Substitutions in an antibody Fv designed against a Moorella S4 domain protein

The starting design was an antibody Fv modelled against an S4 domain protein from Moorella, with its heavy and light chains sitting together across a patch of helices and neighbouring loops. All structures and binding effects described here were computed, and none was measured.

Target sequence: MPHPAGKDQYRTGKQPARCLKGLIMPSKNVPITTPSIRLDQFLKWAGIAATGGQAKAMIAGGLVRVNGQTEKRRSHPIGPGDEVEVKGDSYKLTAAPVD

Starting design: VH: EVQLVQSGAEVKKPGASVKVSCKASGYTFTAHGIYWVRQAPGQGLEWIGEINPSLGNPNFNEKFKSRATLTVDTSTSTAYLELSSLRSEDTAVYYCARPGPKPYWGQGTLVTVSS VL: DIQMTQSPSSLSASVGDRVTITCKASQNIDDFLAWFQQKPGKAPKGLIYSASSLQSGVPSRFSGSGSGTDFTLTISSLQPEDFATYYCQQDFDPPLTFGQGTKVEIK

A model of the two together, with the target as the first chain:
Amino acid sequence: MPHPAGKDQYRTGKQPARCLKGLIMPSKNVPITTPSIRLDQFLKWAGIAATGGQAKAMIAGGLVRVNGQTEKRRSHPIGPGDEVEVKGDSYKLTAAPVD
Amino acid sequence: EVQLVQSGAEVKKPGASVKVSCKASGYTFTAHGIYWVRQAPGQGLEWIGEINPSLGNPNFNEKFKSRATLTVDTSTSTAYLELSSLRSEDTAVYYCARPGPKPYWGQGTLVTVSS
Amino acid sequence: DIQMTQSPSSLSASVGDRVTITCKASQNIDDFLAWFQQKPGKAPKGLIYSASSLQSGVPSRFSGSGSGTDFTLTISSLQPEDFATYYCQQDFDPPLTFGQGTKVEIK
């Protein structure tokens, strides 16, 4: 079983962050008022997941990418400038004025 | 700043329907979910459902699923709750809310159902 | 459905007292627990989210703790403006459910 991390110069079938055929992915800006937010809370509060449990299941199931990398840690912090992809939709976190 | 402003109080007969509006301002309407919660007089809080304004798919408390409709109008940044086949036990203050690290609530809409 | 049970249903305390309210979930909800304050005729106001995170603008005398099934809201030094009913709410699985409320009265 080969496990050379990063040594596979040909990851055939892997296309990070682009599930579309070379078109610019649709993106939605999502402003946040804090320096960071947990990934599971972001999915929930942005309305991508209906509950924290759903967000947890989506993340653990490998359905969520952060900056092109699959993220399985529900508590992973994200903030302005980060991009989250979920099932072909893209969300760009932006800074908003503090309420 | 973020505001959720709801429509005014309603008085209805049993069997009628009511539609409560919730106009949002001060934020990107499609970036956040909207919850609907009610509170009968002297009682606790009860979740009715939620809607994602971007996707348009509501989720309901099963108790209300057959009688409740949640919609949004993104051009006016307004969410709506419609509740049909009203009964006296539906008398309550109905709230919309935007969840988050700083949640925002509408001022509430009293719906009174009496014969 | 996940049931949320608060204790006590009501309490009376003096200004300056430490007040503790508990909330028990009928199953594990991790840290997906929020606390709200509600005064008569007003909408609820968020106090705590994710079990222990203080909402912006909420006085530091409020704190939350717990995970799994057992949660606590603490007011370290009760103030006259803390007369209210307090609710816990789980956001782990639908339907989202609230505790029955704890009414705090000042002697």
């Amino acid at each position: 079983m080969p496990h050379p991390a990063g040594k596979d110069q040909y990851r055939t079938g892997k296309q990070p962050a682009r599930c579309l055929k070379g078109l610019i992915m649709p993106s939605k800006n999502v402003p946040i008022t804090t320096p960071s937010i947990r990934l599971d809370q972001f999915l929930k509060w942005a309305g991508i997941a209906a509950t924290g449990g759903q967000a947890k299941a989506m993340i653990a199931g490998g359905l969520v990418r952060v900056n092109g990398q699959t993220e399985k840690r529900r508590s992973h912090p994200i903030g302005p400038g980060d991009e989250v992809e979920v099932k072909g939709d893209s969300y760009k976190l932006t800074a908003a004025p503090v309420d | 700043e973020v505001q959720l402003v709801q429509s005014g109080a309603e008085v209805k007969k049993p069997g009628a329907s009511v539609k409560v509006s919730c106009k949002a301002s001060g934020y990107t309407f499609t970036a956040h979910g909207i919850y609907w919660v009610r509170q009968a007089p002297g009682q606790g809080l009860e979740w009715i459902g939620e809607i994602n304004p971007s996707l348009g798919n509501p989720n309901f408390n099963e108790k209300f699923k057959s009688r409740a409709t949640l919609t949004v109008d993104t051009s006016t940044s307004t969410a709506y709750l419609e509740l049909s086949s009203l009964r006296s036990e539906d008398t309550a203050v109905y709230y919309c809310a935007r969840p988050g690290p700083k949640p925002y609530w509408g001022q509430g809409t009293l719906v009174t159902v009496s014969s | 459905d996940i049931q949320m049970t608060q204790s006590p249903s009501s309490l009376s305390a003096s200004v300056g007292d430490r007040v503790t309210i508990t909330c028990k979930a009928s199953q594990n909800i991790d840290d997906f627990l929020a606390w709200f304050q509600q005064k008569p005729g007003k909408a609820p106001k968020g106090l705590i989210y994710s079990a222990s995170s203080l909402q912006s603008g909420v006085p530091s005398r409020f704190s939350g703790s717990g995970s799994g099934t057992d949660f606590t809201l603490t007011i370290s030094s009760l103030q006259p403006e803390d007369f209210a009913t307090y609710y816990c709410q789980q956001d782990f699985d639908p339907p989202l459910t609230f505790g029955q409320g704890t009414k705090v009265e000042i002697k």

Binder residues carry the prefix H: for the heavy chain or L: for the light chain, and residues without a prefix belong to the target. Numbering runs sequentially along each chain and follows no antibody convention.

At the start, the light chain met the target's basic side chains with aspartates, forming salt bridges from L:Asp30 to Lys56, from L:Asp31 to Arg38 and Arg74, and from L:Asp91 to Lys44. The backbone of CDR-L3 was hydrogen bonded to the stretch from Thr51 to Gly53. H:Pro101 and L:Tyr49 rested against Trp45, while CDR-H2 reached Lys28, Gly47 and Ala50. This design was the first baseline, meaning the best design so far, on which each candidate was built and against which it was judged.

The first candidate carried H:Y104I, replacing a CDR-H3 tyrosine that hydrogen bonded to Asp99 at the end of the target chain. The substitution was predicted to be harmless but brought no gain, and the baseline stayed. The isoleucine made no lasting contact with the target, which suggests that the lost hydrogen bond had been worth little.

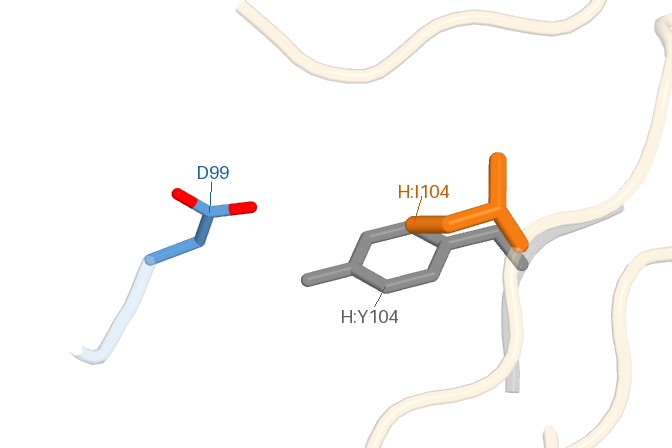
H:Y104I is shown near Asp99, with the old side chain in gray, the new one in orange and the target in blue. Only one of the repeated predictions is pictured each time, with dashes for its possible hydrogen bonds; a bond that most other predictions lack is treated as absent in the text.

L:D31K put a lysine in CDR-L1 in place of the aspartate that paired with Arg38 and Arg74. Predicted binding was weaker, and the substitution was dropped. The candidate could not be placed reliably on the target, so its contacts are unknown. The likely problem was that reversing the charge removed the salt bridges and set a positive group beside the arginines.

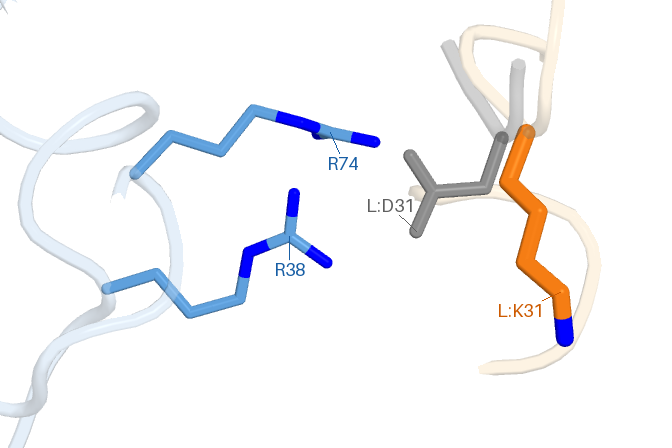
L:D31K is overlaid on the baseline pose, with Arg38 and Arg74 drawn.

With H:Y104F, the tyrosine bonded to Asp99 lost only its hydroxyl group. Predicted binding was essentially unchanged, and the tyrosine was retained. The phenylalanine found no steady partner on the target, although H:Lys102 gained a salt bridge to Asp99. That pairing may have compensated, but the isoleucine result suggests there was little to make up.

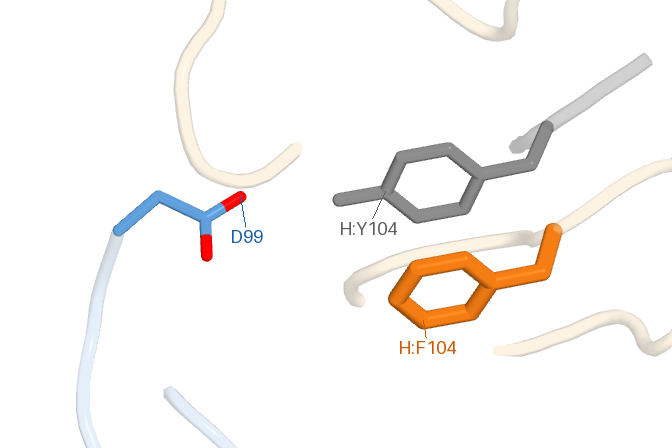
H:Y104F is shown with the target's Asp99.

In CDR-L2, L:S50H exchanged a serine that hydrogen bonded to Gln41, on a target helix, for histidine. The modelled interface deteriorated, so the serine stayed. No trustworthy pose emerged. A serine can make a hydrogen bond in very little space, and the imidazole ring was probably too bulky to do the same job here.

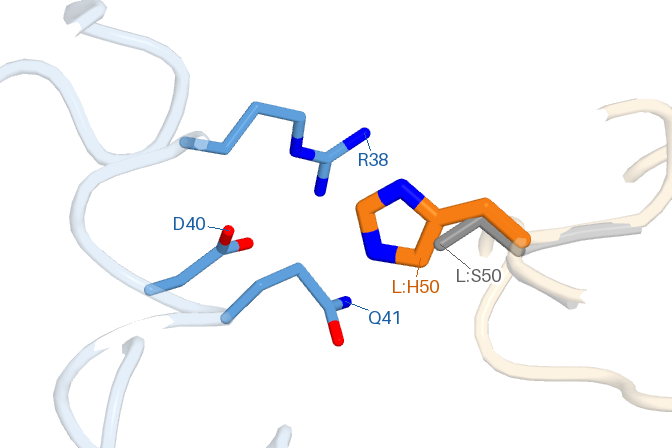
L:S50H is laid onto the baseline pose beside Arg38, Asp40 and Gln41.

H:Y104G removed altogether the side chain that reached Asp99. This was predicted to be harmless, with no advantage over the baseline, and it was not carried forward. The glycine had no persistent target contact. Since isoleucine, phenylalanine and glycine all fared about as well as tyrosine, neither the hydroxyl nor the ring appeared to matter much to the interface.

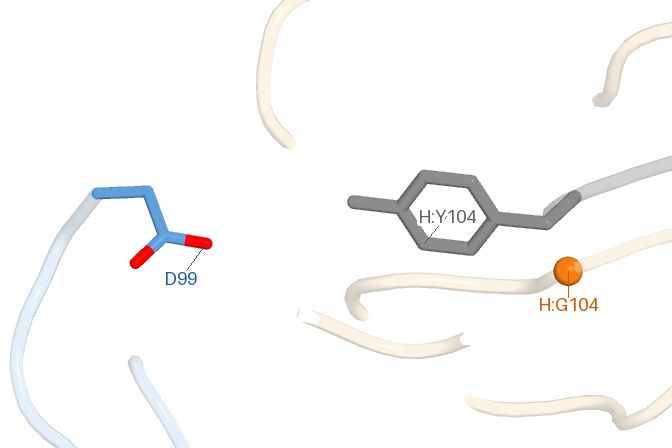
H:Y104G is shown alongside Asp99.

The next candidate, L:F32Q, put glutamine in place of the CDR-L1 phenylalanine that lay against Asp40, Gly52 and Arg74. It was predicted to be harmful and was set aside. Its position on the target was too uncertain to read contacts from. A flat, rigid ring can cover a glycine and lie along an arginine, and a flexible polar side chain plausibly could not supply that surface.

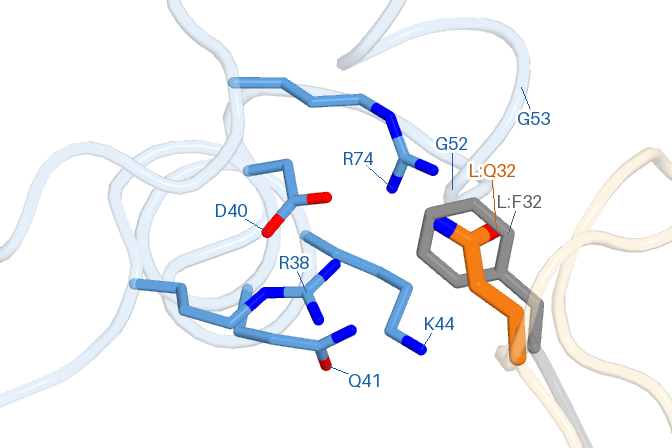
L:F32Q is superimposed on the baseline pose among target residues including Asp40, Gly52 and Arg74.

L:D91K reversed a charge in CDR-L3, where the aspartate packed against Lys44, formed a salt bridge with it and shared a backbone hydrogen bond with Gly52. Weaker predicted binding ruled this candidate out. There was no dependable pose, but a lysine facing Lys44 would be expected to turn attraction into repulsion, perhaps disturbing the adjacent backbone pairing as well.

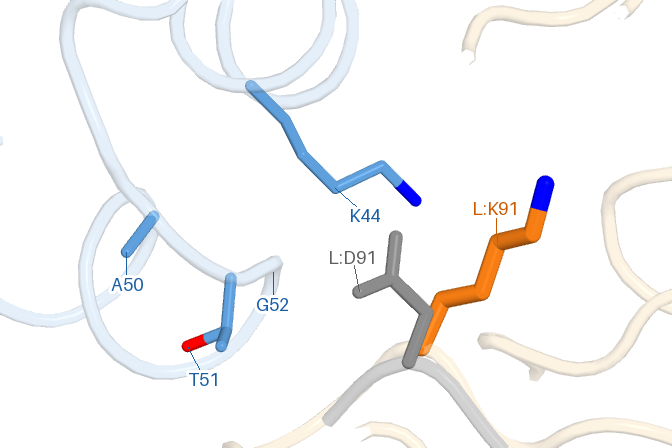
L:D91K is overlaid on the baseline pose with Lys44, Ala50, Thr51 and Gly52.

H:G33A added a methyl group to a CDR-H1 glycine that only grazed Trp45, Ala46 and Gly47. The modelled interface improved, and this candidate became the baseline. H:Ala33 formed a hydrogen bond from its own backbone to the backbone of Trp45. The methyl group cannot make that bond, so its effect was presumably indirect: alanine allows fewer backbone conformations than glycine and may have held the loop in a suitable one.

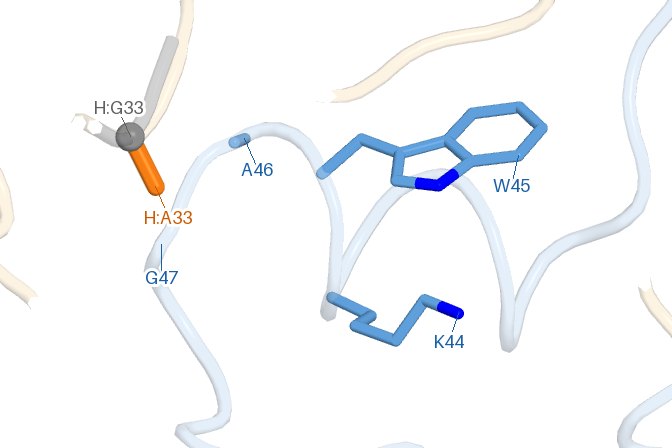
H:G33A is shown with Lys44, Trp45, Ala46 and Gly47.

On that baseline, L:Y49L replaced a framework tyrosine that leaned on Gln41 and Trp45. Predicted binding was weaker, and the tyrosine was kept. The leucine did not stay in touch with the target, and the losses spread to the salt bridge from L:Asp31 to Arg38, the packing of L:Phe32 on Arg74 and the hydrogen bond from L:Ser50 to Gln41. Although it lay outside the CDRs, the tyrosine seemed to help seat this whole side of the light chain.

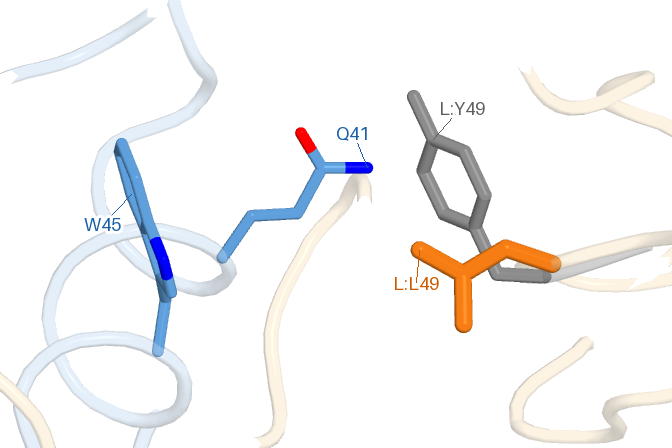
L:Y49L is shown next to Gln41 and Trp45.

H:G100L introduced a leucine at a CDR-H3 glycine that lightly brushed Trp45. The substitution was predicted to be harmful and went no further. No convincing pose was found. Leucine beside tryptophan can make good hydrophobic contact, but there may have been no room for it here, or the loop may have needed a backbone shape that glycine adopts more easily.

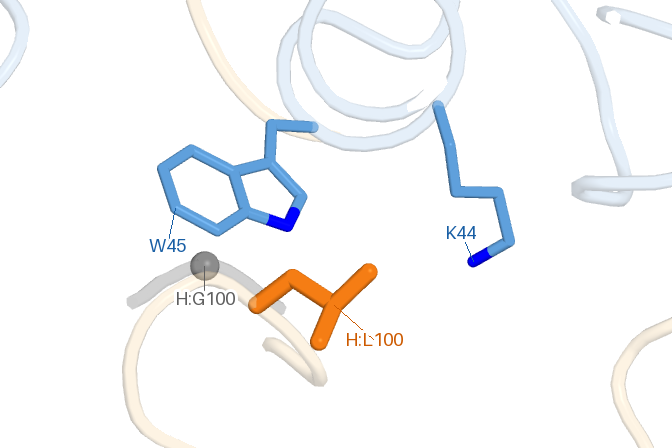
H:G100L is shown with Lys44 and Trp45.

In CDR-H1, H:A31N changed an alanine that touched Val30, on a target strand, to asparagine. The modelled interface deteriorated, leaving the baseline as it was. The asparagine kept the Val30 contact and added a hydrogen bond to the backbone of Asn29. Elsewhere, L:Phe32 gained contact with Lys44, while L:Asp91 and L:Leu96 lost their packing on Thr51. One reading is that the Fv shifted, gaining a bond at the edge of the site at the expense of more valuable packing by CDR-L3.

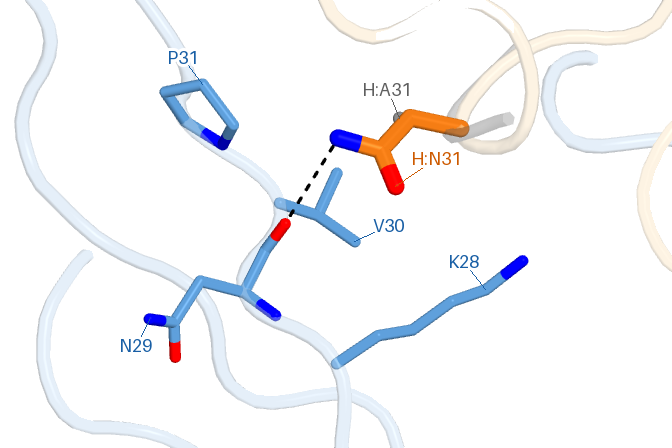
H:A31N is shown beside Lys28, Asn29, Val30 and Pro31.

L:D31Y placed a tyrosine where the aspartate bridged to Arg38 and Arg74. Predicted binding was much weaker, and the aspartate stayed. The candidate had no reliable pose. Lysine and tyrosine both removed the negative charge and both did harm, which points to the carboxylate as the feature that mattered. The bulk of the ring may have added a further penalty.

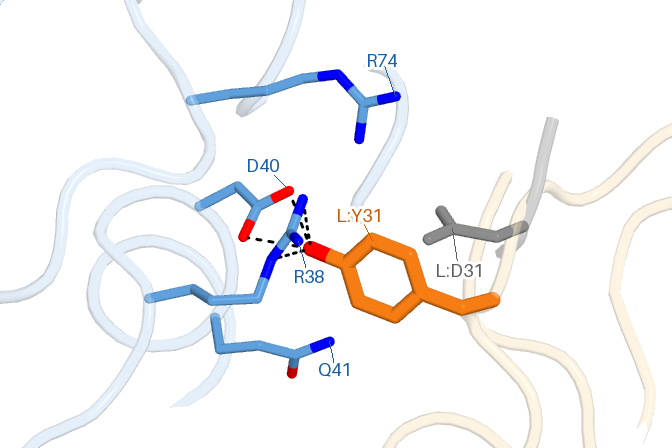
L:D31Y is shown with Arg38, Asp40, Gln41 and Arg74.

L:L96F enlarged a CDR-L3 leucine that sat against Thr51. This was predicted to be very harmful and was discarded. The complex could not be modelled with confidence. Both side chains are hydrophobic, so size and shape are the likelier explanation, with the rigid ring perhaps crowding Thr51 or the neighbouring binder loops.

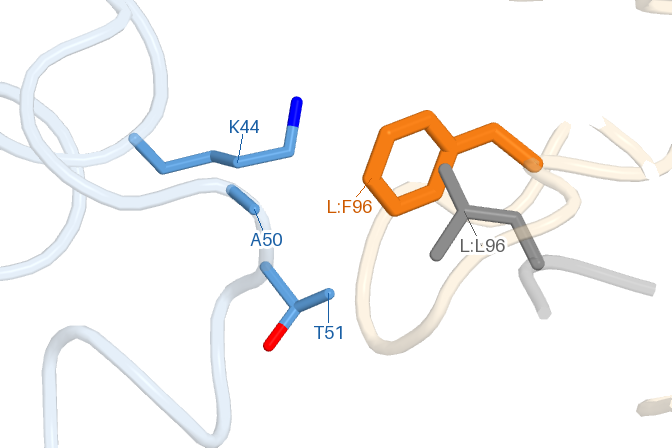
L:L96F is shown near Lys44, Ala50 and Thr51.

In the same loop, L:P94K swapped a proline that also contacted Thr51 for lysine. Predicted binding was stronger, and the substitution joined H:G33A in the baseline. The lysine still packed against Thr51 and formed no salt bridge. H:Pro101 gained contact with Ile37, whereas H:Glu50 lost contact with Ala50, and L:Asp91 lost its packing on Thr51 and a hydrogen bond to the Gly52 backbone. These contacts do not readily explain the gain, though removing the proline may have let the loop settle differently.

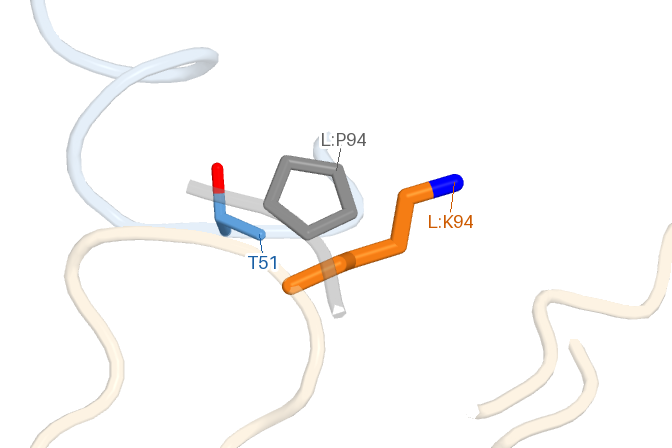
L:P94K is shown with Thr51.

H:P101D put aspartate in place of the CDR-H3 proline that rested on Ile37 and Trp45. The substitution was predicted to be helpful and was carried forward. The aspartate kept those contacts, extended its packing to Ile32 and Thr34, and hydrogen bonded to the backbone of Thr33 and Thr34 and to the Thr34 side chain. L:Ser56 gained a hydrogen bond to Thr33, and L:Ser50 came against Arg38. In exchange, H:Ala31 left Val30, and Asp99 lost its packing with H:Lys102 and its hydrogen bond with H:Tyr104. A carboxylate can accept hydrogen bonds from backbone amides and threonine hydroxyls, as a proline ring cannot, which probably explains why it suited this target loop.

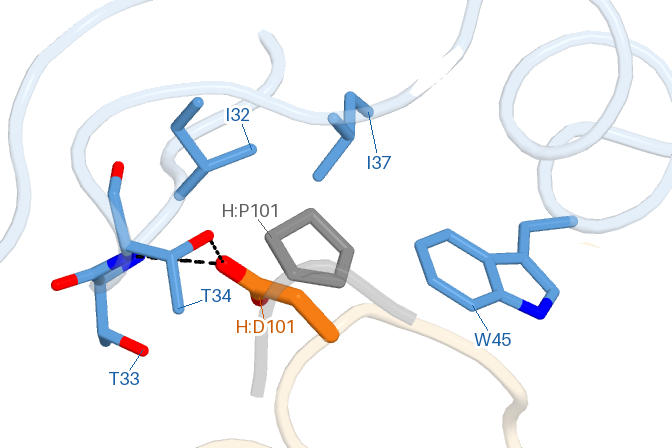
H:P101D is shown with Ile32, Thr33, Thr34, Ile37 and Trp45.

The best design overall combined H:G33A, L:P94K and H:P101D. Its predicted binding was much stronger than that of the starting design, and its interface was modelled with confidence.

Final design: VH: EVQLVQSGAEVKKPGASVKVSCKASGYTFTAHAIYWVRQAPGQGLEWIGEINPSLGNPNFNEKFKSRATLTVDTSTSTAYLELSSLRSEDTAVYYCARPGDKPYWGQGTLVTVSS VL: DIQMTQSPSSLSASVGDRVTITCKASQNIDDFLAWFQQKPGKAPKGLIYSASSLQSGVPSRFSGSGSGTDFTLTISSLQPEDFATYYCQQDFDKPLTFGQGTKVEIK

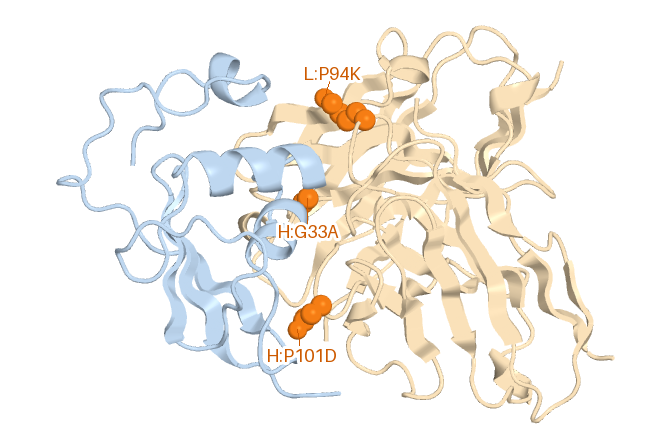
The whole final complex is shown with the target in pale blue, the binder in pale orange and the side chains that differ from the start as orange spheres.

Taken together, the predictions favored a binder that answers this target's basic residues with acidic ones, particularly L:Asp31 against Arg38 and Arg74 and L:Asp91 against Lys44. Along the helix bearing Asp40, Gln41 and Trp45, they favored aromatic rings at L:Phe32 and L:Tyr49 and a small polar side chain at L:Ser50. They also favored hydrogen bonds to the target's backbone, with H:Ala33 pairing with Trp45 and H:Asp101 engaging Thr33 and Thr34. Beside Thr51, leucine was preferred to phenylalanine at L:96, and lysine to proline at L:94, the latter for unclear reasons.

The changes to avoid, on these predictions, were giving up the negative charge at L:31 or L:91, removing the rings at L:32 or L:49, and adding bulk at L:50, L:96 or H:100. Asparagine at H:31 was also disfavored despite its extra hydrogen bond, so a new contact has to be weighed against what shifts elsewhere. H:104, near the end of the target chain, tolerated every side chain tried and gained from none.